Researcher: The target is a zinc ribbon domain-containing protein from Corallococcus, possibly just one domain of it: MPPRRTYEEDAELTRYVLRYYQHLATDVERKAYRVSSIPHWDVVPAEGPLAHPLVRKWYGLDDLAVLAALEQGTEALLRRMRDRVLKEHADAVFIHRCPRCERIVETPKARQCLWCGHDWHARQG

The starting minibinder is: PTEEELFLIIMNSTDKEEIKTAFKELFKKDPKLTKAALWMLKQAGDEQKPSDEFLKEVEAELDAMQ

A model of the two together, with the target as the first chain:
């Protein structure tokens, strides 16, 4: 399905890195990301799933590093994860860009840019 | 298997039958944790999210055990 969003370099880079390189996340980052997907995680009822010790351990809700990672919100967390992965794993990360418009393409193996329409199937055989 | 071991099977396994068995065994030990685990799978990201059909099947089986 063609993109229905405006191209924004920062957002596209974040989406790409976290989709294809999430296996390079630290334990703290992985737990914080899990928490970020919970609606209203910061309002924990006394009797609910987030009260159980094993559930809290899974999410890291009592881990100061996890809580610190979430202090500036989900968007800031994801940008820091992206930046750390790009810095510490530069040799392992490939950011695929369209050869014509240089925008970040949908997948590492894409043969067409959905932003500008450029197609390079013939170049790769 | 321990309560924690069953919980981790539910959260990490890719084998639907293993997950279902773990849900049933955990329910006998800790029904509250079992309901929490079901809720957690519904919140999971796309890459780790079981199908809605599977989760409804598990929920129905747990309801029948009460």
């Amino acid at each position: 399905m063609p993109p229905r969003r405006t191209y924004e370099e920062d957002a596209e880079l974040t989406r790409y890195v976290l989709r294809y390189y999430q296996h390079l996340a630290t334990d703290v980052e992985r737990k914080a990301y899990r928490v970020s997907s919970i609606p209203h995680w910061d309002v924990v009822p006394a009797e609910g799933p987030l009260a159980h010790p094993l559930v809290r351990k899974w999410y890291g809700l009592d881990d100061l590093a996890v809580l610190a990672a979430l202090e500036q919100g989900t968007e800031a967390l994801l940008r820091r994860m992206r930046d750390r992965v790009l810095k510490e794993h530069a040799d392992a990360v490939f950011i695929h860009r369209c050869p014509r418009c240089e925008r970040i393409v949908e997948t590492p193996k894409a043969r067409q840019c959905l932003w500008c329409g450029h197609d390079w199937h013939a170049r790769q055989g | 298997p321990t309560e924690e071991e069953l919980f981790l099977i539910i959260m990490n396994s890719t084998d639907k039958e293993e997950i279902k068995t773990a849900f049933k065994e955990l329910f006998k030990k800790d029904p509250k944790l079992t309901k929490a685990a079901l809720w957690m799978l519904k919140q999971a990201g796309d890459e780790q999210k079981p199908s809605d059909e599977f989760l409804k099947e598990v929920e129905a089986e747990l309801d029948a055990m009460q």

Modeller: Every structure and binding effect discussed here is computed, and none has been measured.

Researcher: In the binder, M11 on helix 1 rests against the target's W58, and A36 on helix 3 against its P49. Would M11K+A36M hurt the binder's grip?

Modeller: Yes, predicted binding is much weaker, so the starting sequence remains the working design. No reliable bound arrangement emerges, which leaves no new contacts to interpret. A charge beside W58 or crowding near P49 could be responsible.

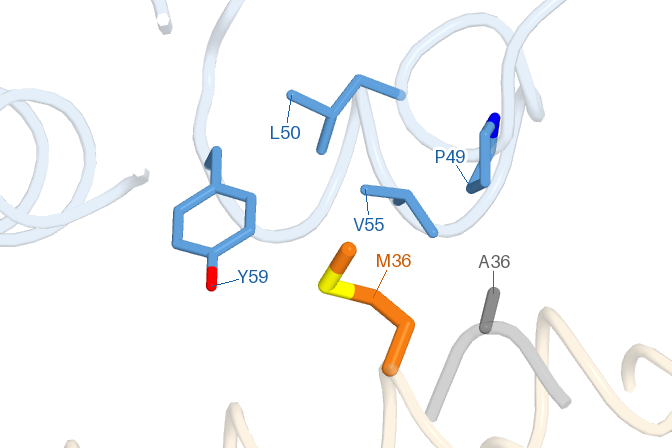
A36M near target P49, L50, V55 and Y59, with the old side chain gray, the new one orange and target residues blue. Only one of the repeated predictions is pictured each time, with dashes for its possible hydrogen bonds; the description keeps to bonds found in a majority of the models.

Researcher: The binder's loop residue D30 hydrogen-bonds to target H52, and W39 on helix 3 lies against target I38, P49 and L50. With D30N+W39I, would binding get stronger?

Modeller: No, it is predicted to stay about the same, and neither edit is kept. N30 only grazes H52, and I39 retains just P49. The binder's M40 shifts from target V55 and W58 toward I38, P49 and L50, perhaps covering for the missing tryptophan.

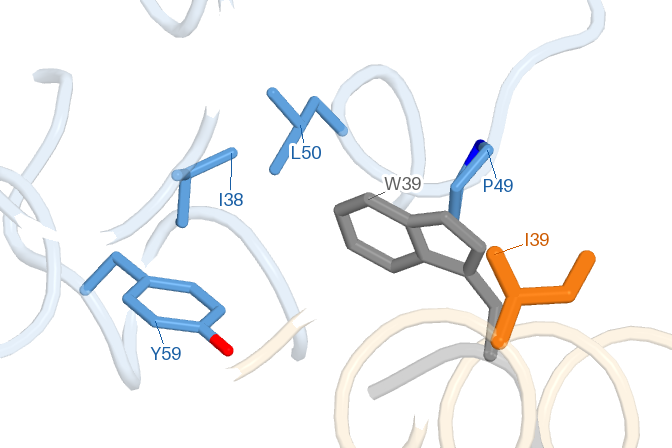
W39I with target I38, P49, L50 and Y59.

Researcher: In the binder's loop after helix 3, G45 has no steady contact and E47 only brushes target R19. Is G45P+E47F affinity-enhancing, affinity-reducing or neutral?

Modeller: Affinity-enhancing in the prediction, and it becomes the working design. P45 settles against target Y33, R34 and S37, F47 against R15, L18 and R19, and the binder's Q48 now meets Q22. The binder's E3 loses target L54, and D30 its hydrogen bond. Proline may stiffen the loop while phenylalanine covers leucine and the nonpolar stems of the arginines, though their shares can't be separated.

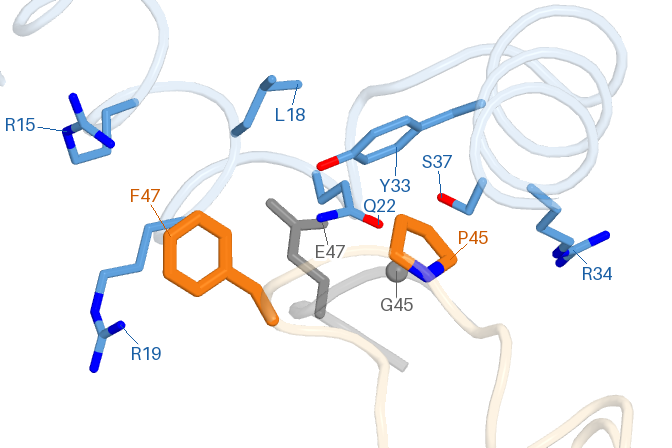
G45P+E47F with target R15, L18, R19, Y33, R34 and S37, the old binder laid onto the new pose.

Researcher: In that loop, A44 hardly reaches target S37, while F47 covers R15, L18 and R19. Is A44V+F47V bad news for binding?

Modeller: Yes, modelled binding weakens, so both edits are dropped. V44 finds target W58, but V47 holds only R19, and the binder's Q48 lets go of Q22. Valine may be too short to span the patch under the phenyl ring.

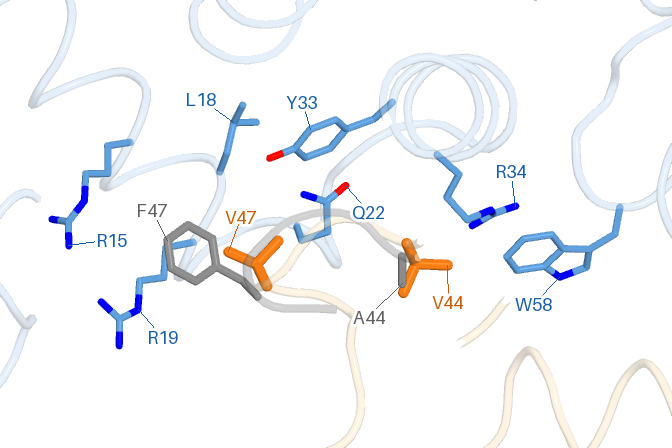
A44V+F47V with target R15, L18, R19, Q22 and W58.

Researcher: E4 on the binder's helix 1 leans on target L54 and forms a salt bridge with K57. Would E4F hurt the grip?

Modeller: Yes, it is expected to weaken binding and is set aside. F4 still touches L54, but the salt bridge goes, and the binder's F7 slips off target V55. Besides removing the charge, the bulky ring may disturb how helix 1 sits.

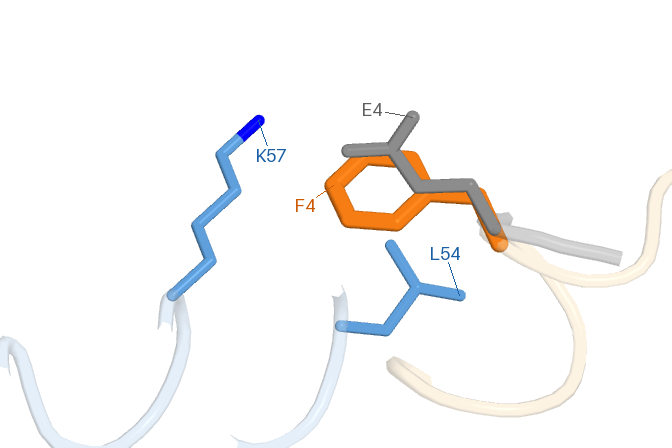
E4F with target L54 and K57.

Researcher: The binder's W39 still spans target I38, P49 and L50. If it carried W39M, would binding get stronger?

Modeller: No, the prediction is far weaker, and W39 stays. M39 reaches only P49, and the binder's Q48 loses its packing against target Q22. A flexible chain probably can't replace the broad ring here. W39I was tolerated, but alongside D30N and before the loop changed, so the need for tryptophan may depend on context.

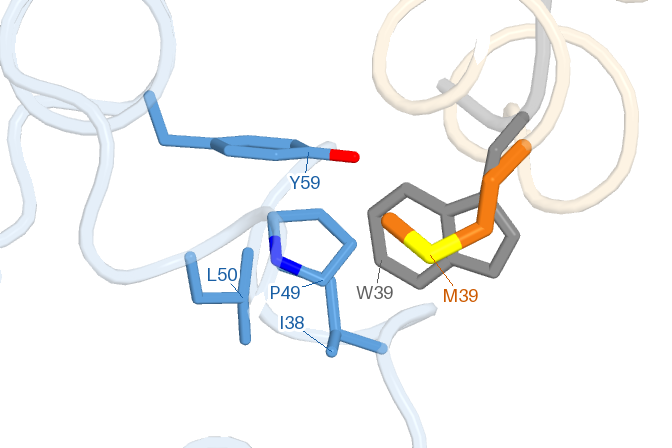
W39M with target I38, P49, L50 and Y59.

Researcher: F7 on the binder's helix 1 nestles among target L54, V55 and W58, and its loop residue F47 lies on R15, L18 and R19. How would you classify F7Q+F47Y?

Modeller: Neutral, as computed, so the working design stands. Q7 touches L54 and hydrogen-bonds to its backbone, while Y47 merely skims L18, Q22 and Y33. The binder's P45 loses R34 and S37, but its E4, D30 and W39 gain contacts with K57, H52 and Y59, respectively. Those gains may offset the lost packing.

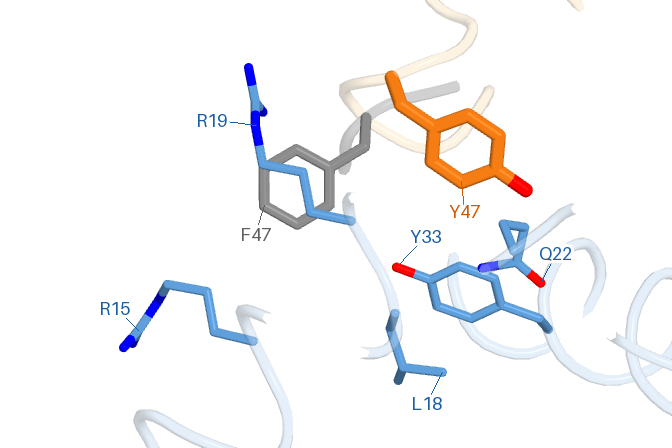
F47Y with target R15, L18, R19, Q22 and Y33.

Researcher: The binder's P45 sits on target Y33, R34 and S37, next to F47 on R15, L18 and R19. Is P45G+F47D bad news?

Modeller: Yes, predicted binding falls, and the pair is discarded. Neither new residue makes a lasting contact, and the binder's Q48 leaves target Q22, although D30 regains its hydrogen bond to H52. An acid near arginines sounds attractive, but this patch seems to favor nonpolar cover at 47, and glycine probably loosens the loop.

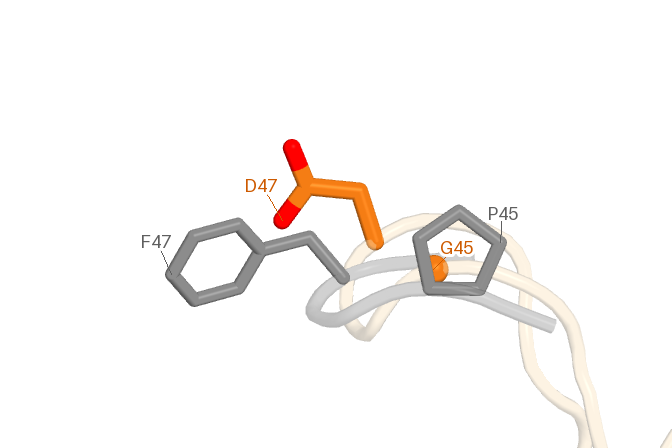
P45G+F47D, with the old binder laid onto the new pose and no target residue close enough to be drawn.

Researcher: The binder's F7 contacts target L54, V55 and W58, and its loop residue D30 now just grazes H52. Would F7W+D30E hurt the grip?

Modeller: Yes, modelled binding drops sharply, and neither edit survives. W7 touches the same residues as the phenylalanine, E30 has no stable partner, and the binder's E3 regains L54. The larger ring might fit poorly, but the contacts don't explain so large a loss.

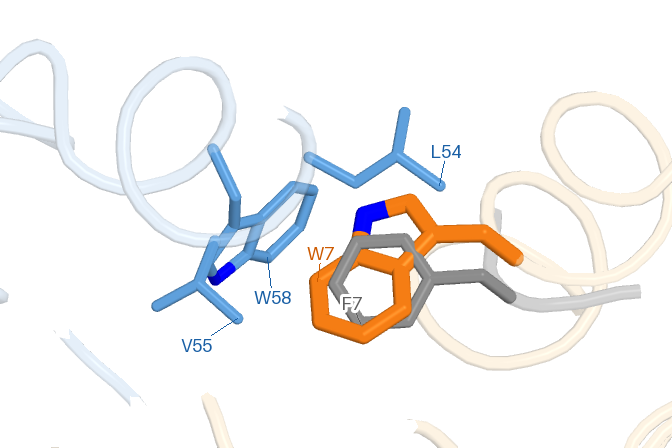
F7W with target L54, V55 and W58.

Researcher: With P45W in place of the binder's loop proline, which rests on target Y33, R34 and S37, would binding get stronger?

Modeller: No, it is expected to stay about level, so P45 remains. W45 lies against Y33, S36 and S37, hydrogen-bonding to S36 and the backbone of Y33. Other binder residues gain contacts too, including F47 with Y33, but Q48 loses Q22. The site appears to have room for a large ring, with gains and losses cancelling.

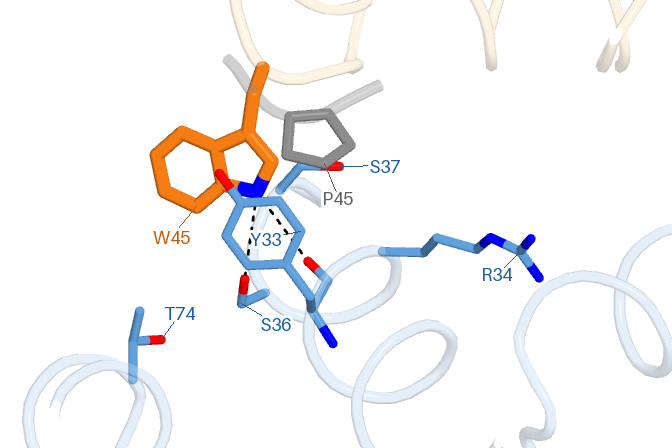
P45W with target Y33, R34, S36 and S37.

Researcher: M40 on the binder's helix 3 presses against target V55, W58 and Y59. Is M40V affinity-enhancing, affinity-reducing or neutral?

Modeller: It is predicted to enhance affinity and joins the working design. V40 keeps V55 and Y59 and gives up W58, while the binder's W39 now reaches Y59. A shorter side chain probably lets the neighboring tryptophan settle more closely against the target.

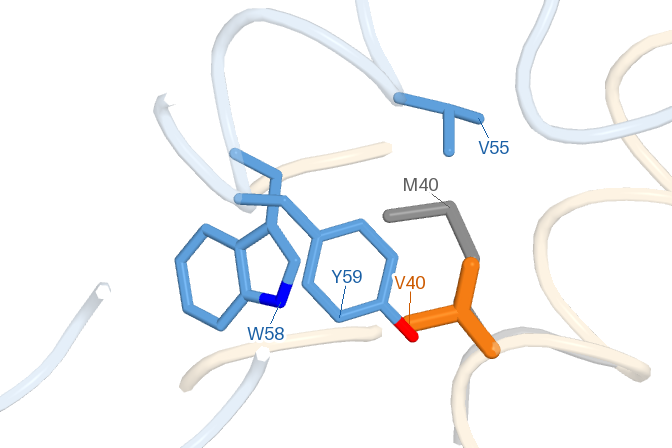
M40V with target V55, W58 and Y59.

Researcher: In the binder's loop, D46 scarcely touches target Y33, and Q48 has only glancing contact with Q22, Y33 and R34. Is D46E+Q48N bad news?

Modeller: No, it's good news in the prediction, and both edits enter the working design. E46 forms a salt bridge with target R15, and N48 a hydrogen bond with Q22. Lengthening the acid and shortening the amide may put each within better reach of a partner, though either could supply most of the gain.

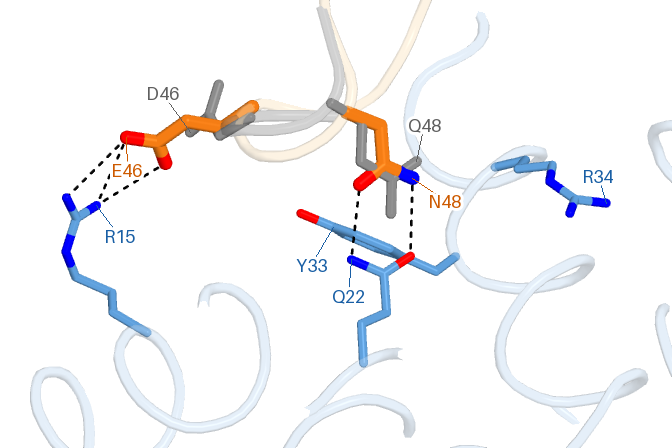
D46E+Q48N with target R15, Q22, Y33 and R34.

Researcher: On the binder's helix 3, V40 contacts target V55 and Y59, and Q43 brushes S37, P39 and Y59. Would V40A+Q43N hurt the grip?

Modeller: No, computed binding holds steady, and the working design is unchanged. A40 keeps only Y59, while the backbone of N43 hydrogen-bonds to S37. Position 40 seems comfortable with a small side chain, although the new bond could be masking a cost.

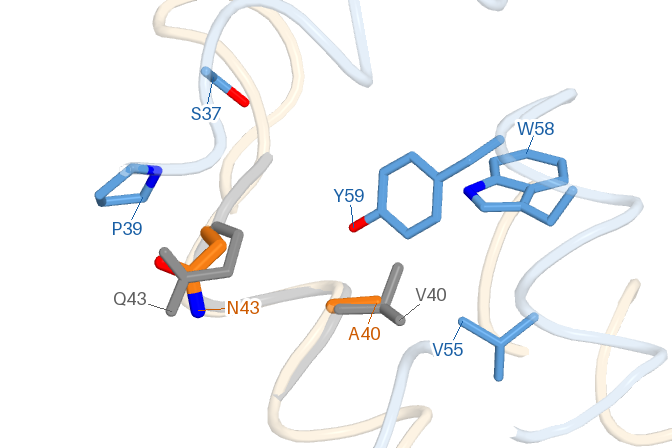
V40A+Q43N with target S37, P39, V55, W58 and Y59.

Researcher: The binder's F7 meets target L54, V55 and W58 from helix 1, and P45 meets Y33, R34 and S37 from the loop. Would F7V+P45V make binding stronger?

Modeller: No, it is predicted to become much weaker, so both are left out. No trustworthy bound structure comes out of it. Altering two separate patches at once may be too much, but neither edit can be singled out.

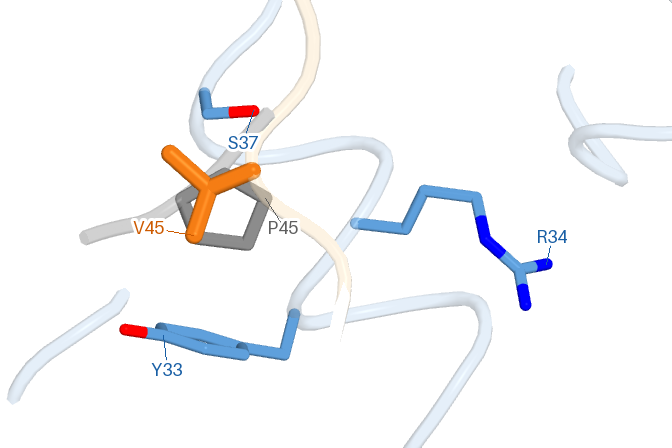
P45V with target Y33, R34 and S37.

Researcher: Take that F7 edit, at target L54, V55 and W58, with a change to the binder's Q43, which skims S37, P39 and Y59. How would you classify F7V+Q43R?

Modeller: Affinity-reducing, as modelled, and it isn't adopted. V7 makes no steady contact, R43 lies against target I38, and the binder's W39 loses Y59. Valine probably falls short of a surface that phenylalanine and glutamine both reach, though the arginine may share the blame.

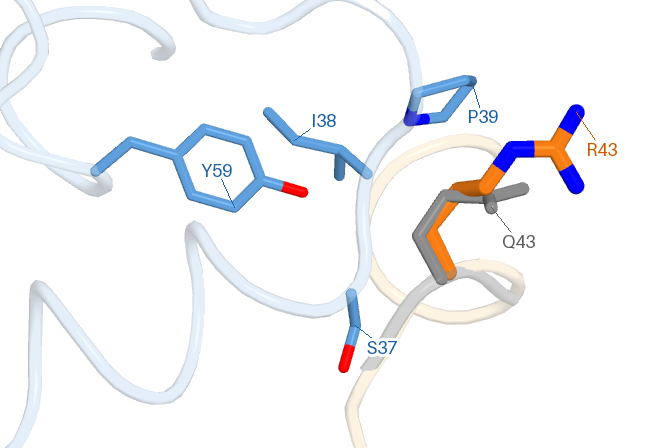
Q43R with target S37, I38, P39 and Y59.

Researcher: The binder's M11 rests on target W58, and its loop residue E46 pairs with R15. Is M11D+E46I bad news?

Modeller: Yes, a large loss of binding is predicted, and the working design stays. D11 touches W58, hydrogen-bonds to it and forms a salt bridge with R34, but I46 loses R15. Along helix 1, E4, F7 and N12 lose target L54, V55 and W58, respectively, while E3 gains L54. The aspartate may pull that helix out of place. Both designs with a charge at 11 fare badly, though each carries a second edit.

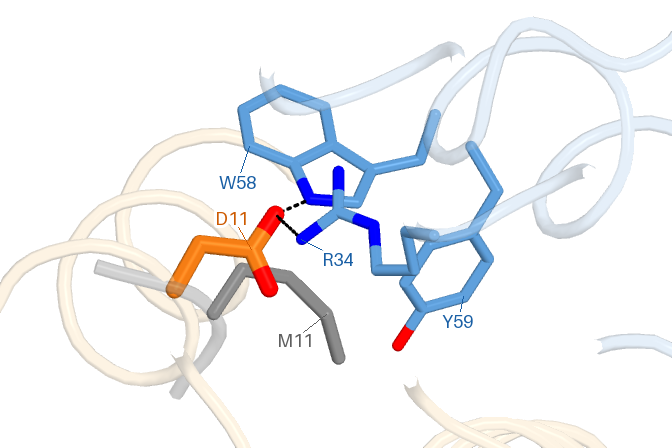
M11D with target R34, W58 and Y59, the old binder laid onto the new pose.

Researcher: L8 on the binder's helix 1 touches target W58, and W39 on helix 3 covers I38, P49, L50 and Y59. Would L8K+W39R hurt the grip?

Modeller: Yes, binding is expected to weaken, so neither is carried forward. K8 has no lasting contact, and R39 keeps only P49. Charged, flexible chains are probably poor substitutes on this largely nonpolar surface.

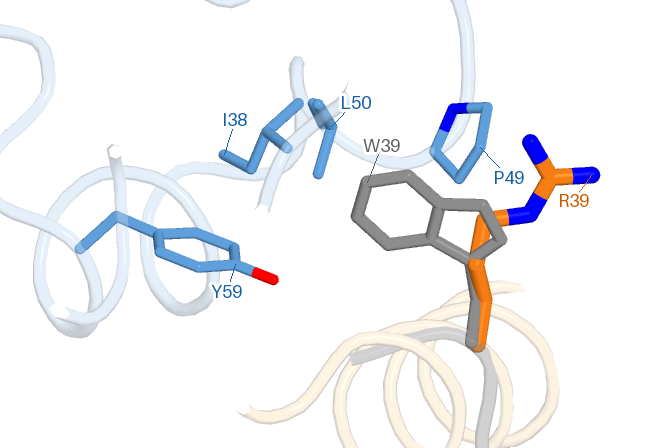
W39R with target I38, P49, L50 and Y59.

Researcher: The binder's E4 touches target L54 and pairs with K57, while D30 barely reaches H52. With E4A+D30L, would binding get stronger?

Modeller: No, predicted binding is about the same, and the originals stay. A4 keeps L54 without the salt bridge, and L30 finds no steady partner. The bridge therefore looks dispensable, which suggests that the trouble with E4F lies more in its bulk.

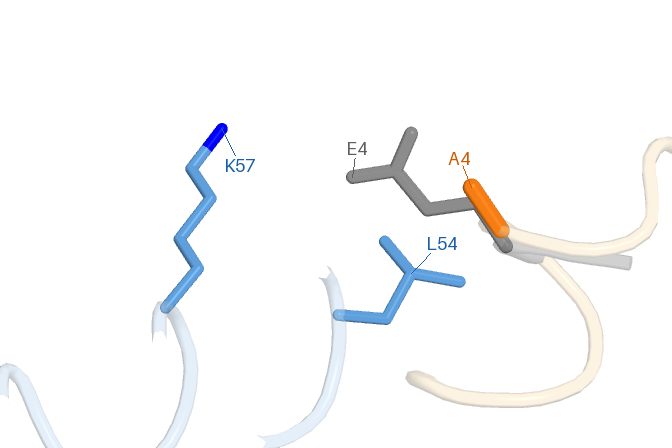
E4A with target L54 and K57.

Researcher: The binder's L8 lies against target W58, and A36 on helix 3 against P49. Is L8I+A36I affinity-enhancing, affinity-reducing or neutral?

Modeller: Neutral in the prediction, so it isn't kept. I8 loses W58, I36 touches both P49 and H52, and the binder's W39 loses Y59. These may balance out. Position 36 can apparently take a larger residue, which points suspicion toward the lysine in M11K+A36M without settling it.

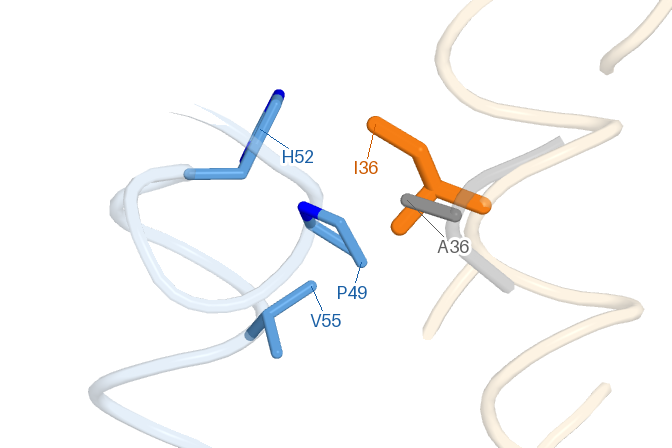
A36I with target P49, H52 and V55.

Researcher: Which design comes out best overall?

Modeller: The working design with M40V+G45P+D46E+E47F+Q48N, which has a confidently modelled interface and is predicted to bind far better than the start: PTEEELFLIIMNSTDKEEIKTAFKELFKKDPKLTKAALWVLKQAPEFNKPSDEFLKEVEAELDAMQ

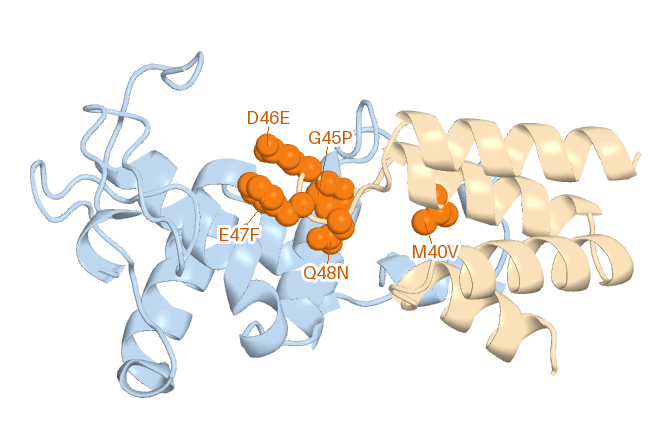
The whole final complex, with the target pale blue, the binder pale orange and the side chains that differ from the start as orange spheres.

Researcher: What does this target want from a binder?

Modeller: The predictions favor nonpolar cover over the target's I38, P49, L50, L54, V55, W58 and Y59. The binder's helix 1 supplies F7 and M11, with L8 and N12 also against W58. Helix 3 supplies the broad ring of W39 beside a compact residue at 40, where valine does better than methionine.

They also favor a binder loop that engages the neighboring patch: proline at 45, or equally tryptophan, against target Y33 and S37, and phenylalanine at 47 across R15, L18 and R19. Flanking that ring, glutamate at 46 pairs with R15 and asparagine at 48 with Q22.

The binder's contacts with target K57 and H52 from positions 4 and 30 look optional. The clearest things to avoid are phenylalanine at 4 and methionine at 39. On the weaker evidence of paired edits, the predictions also disfavor a charge at 11 or 39, valine or tryptophan at 7, and valine or aspartate at 47.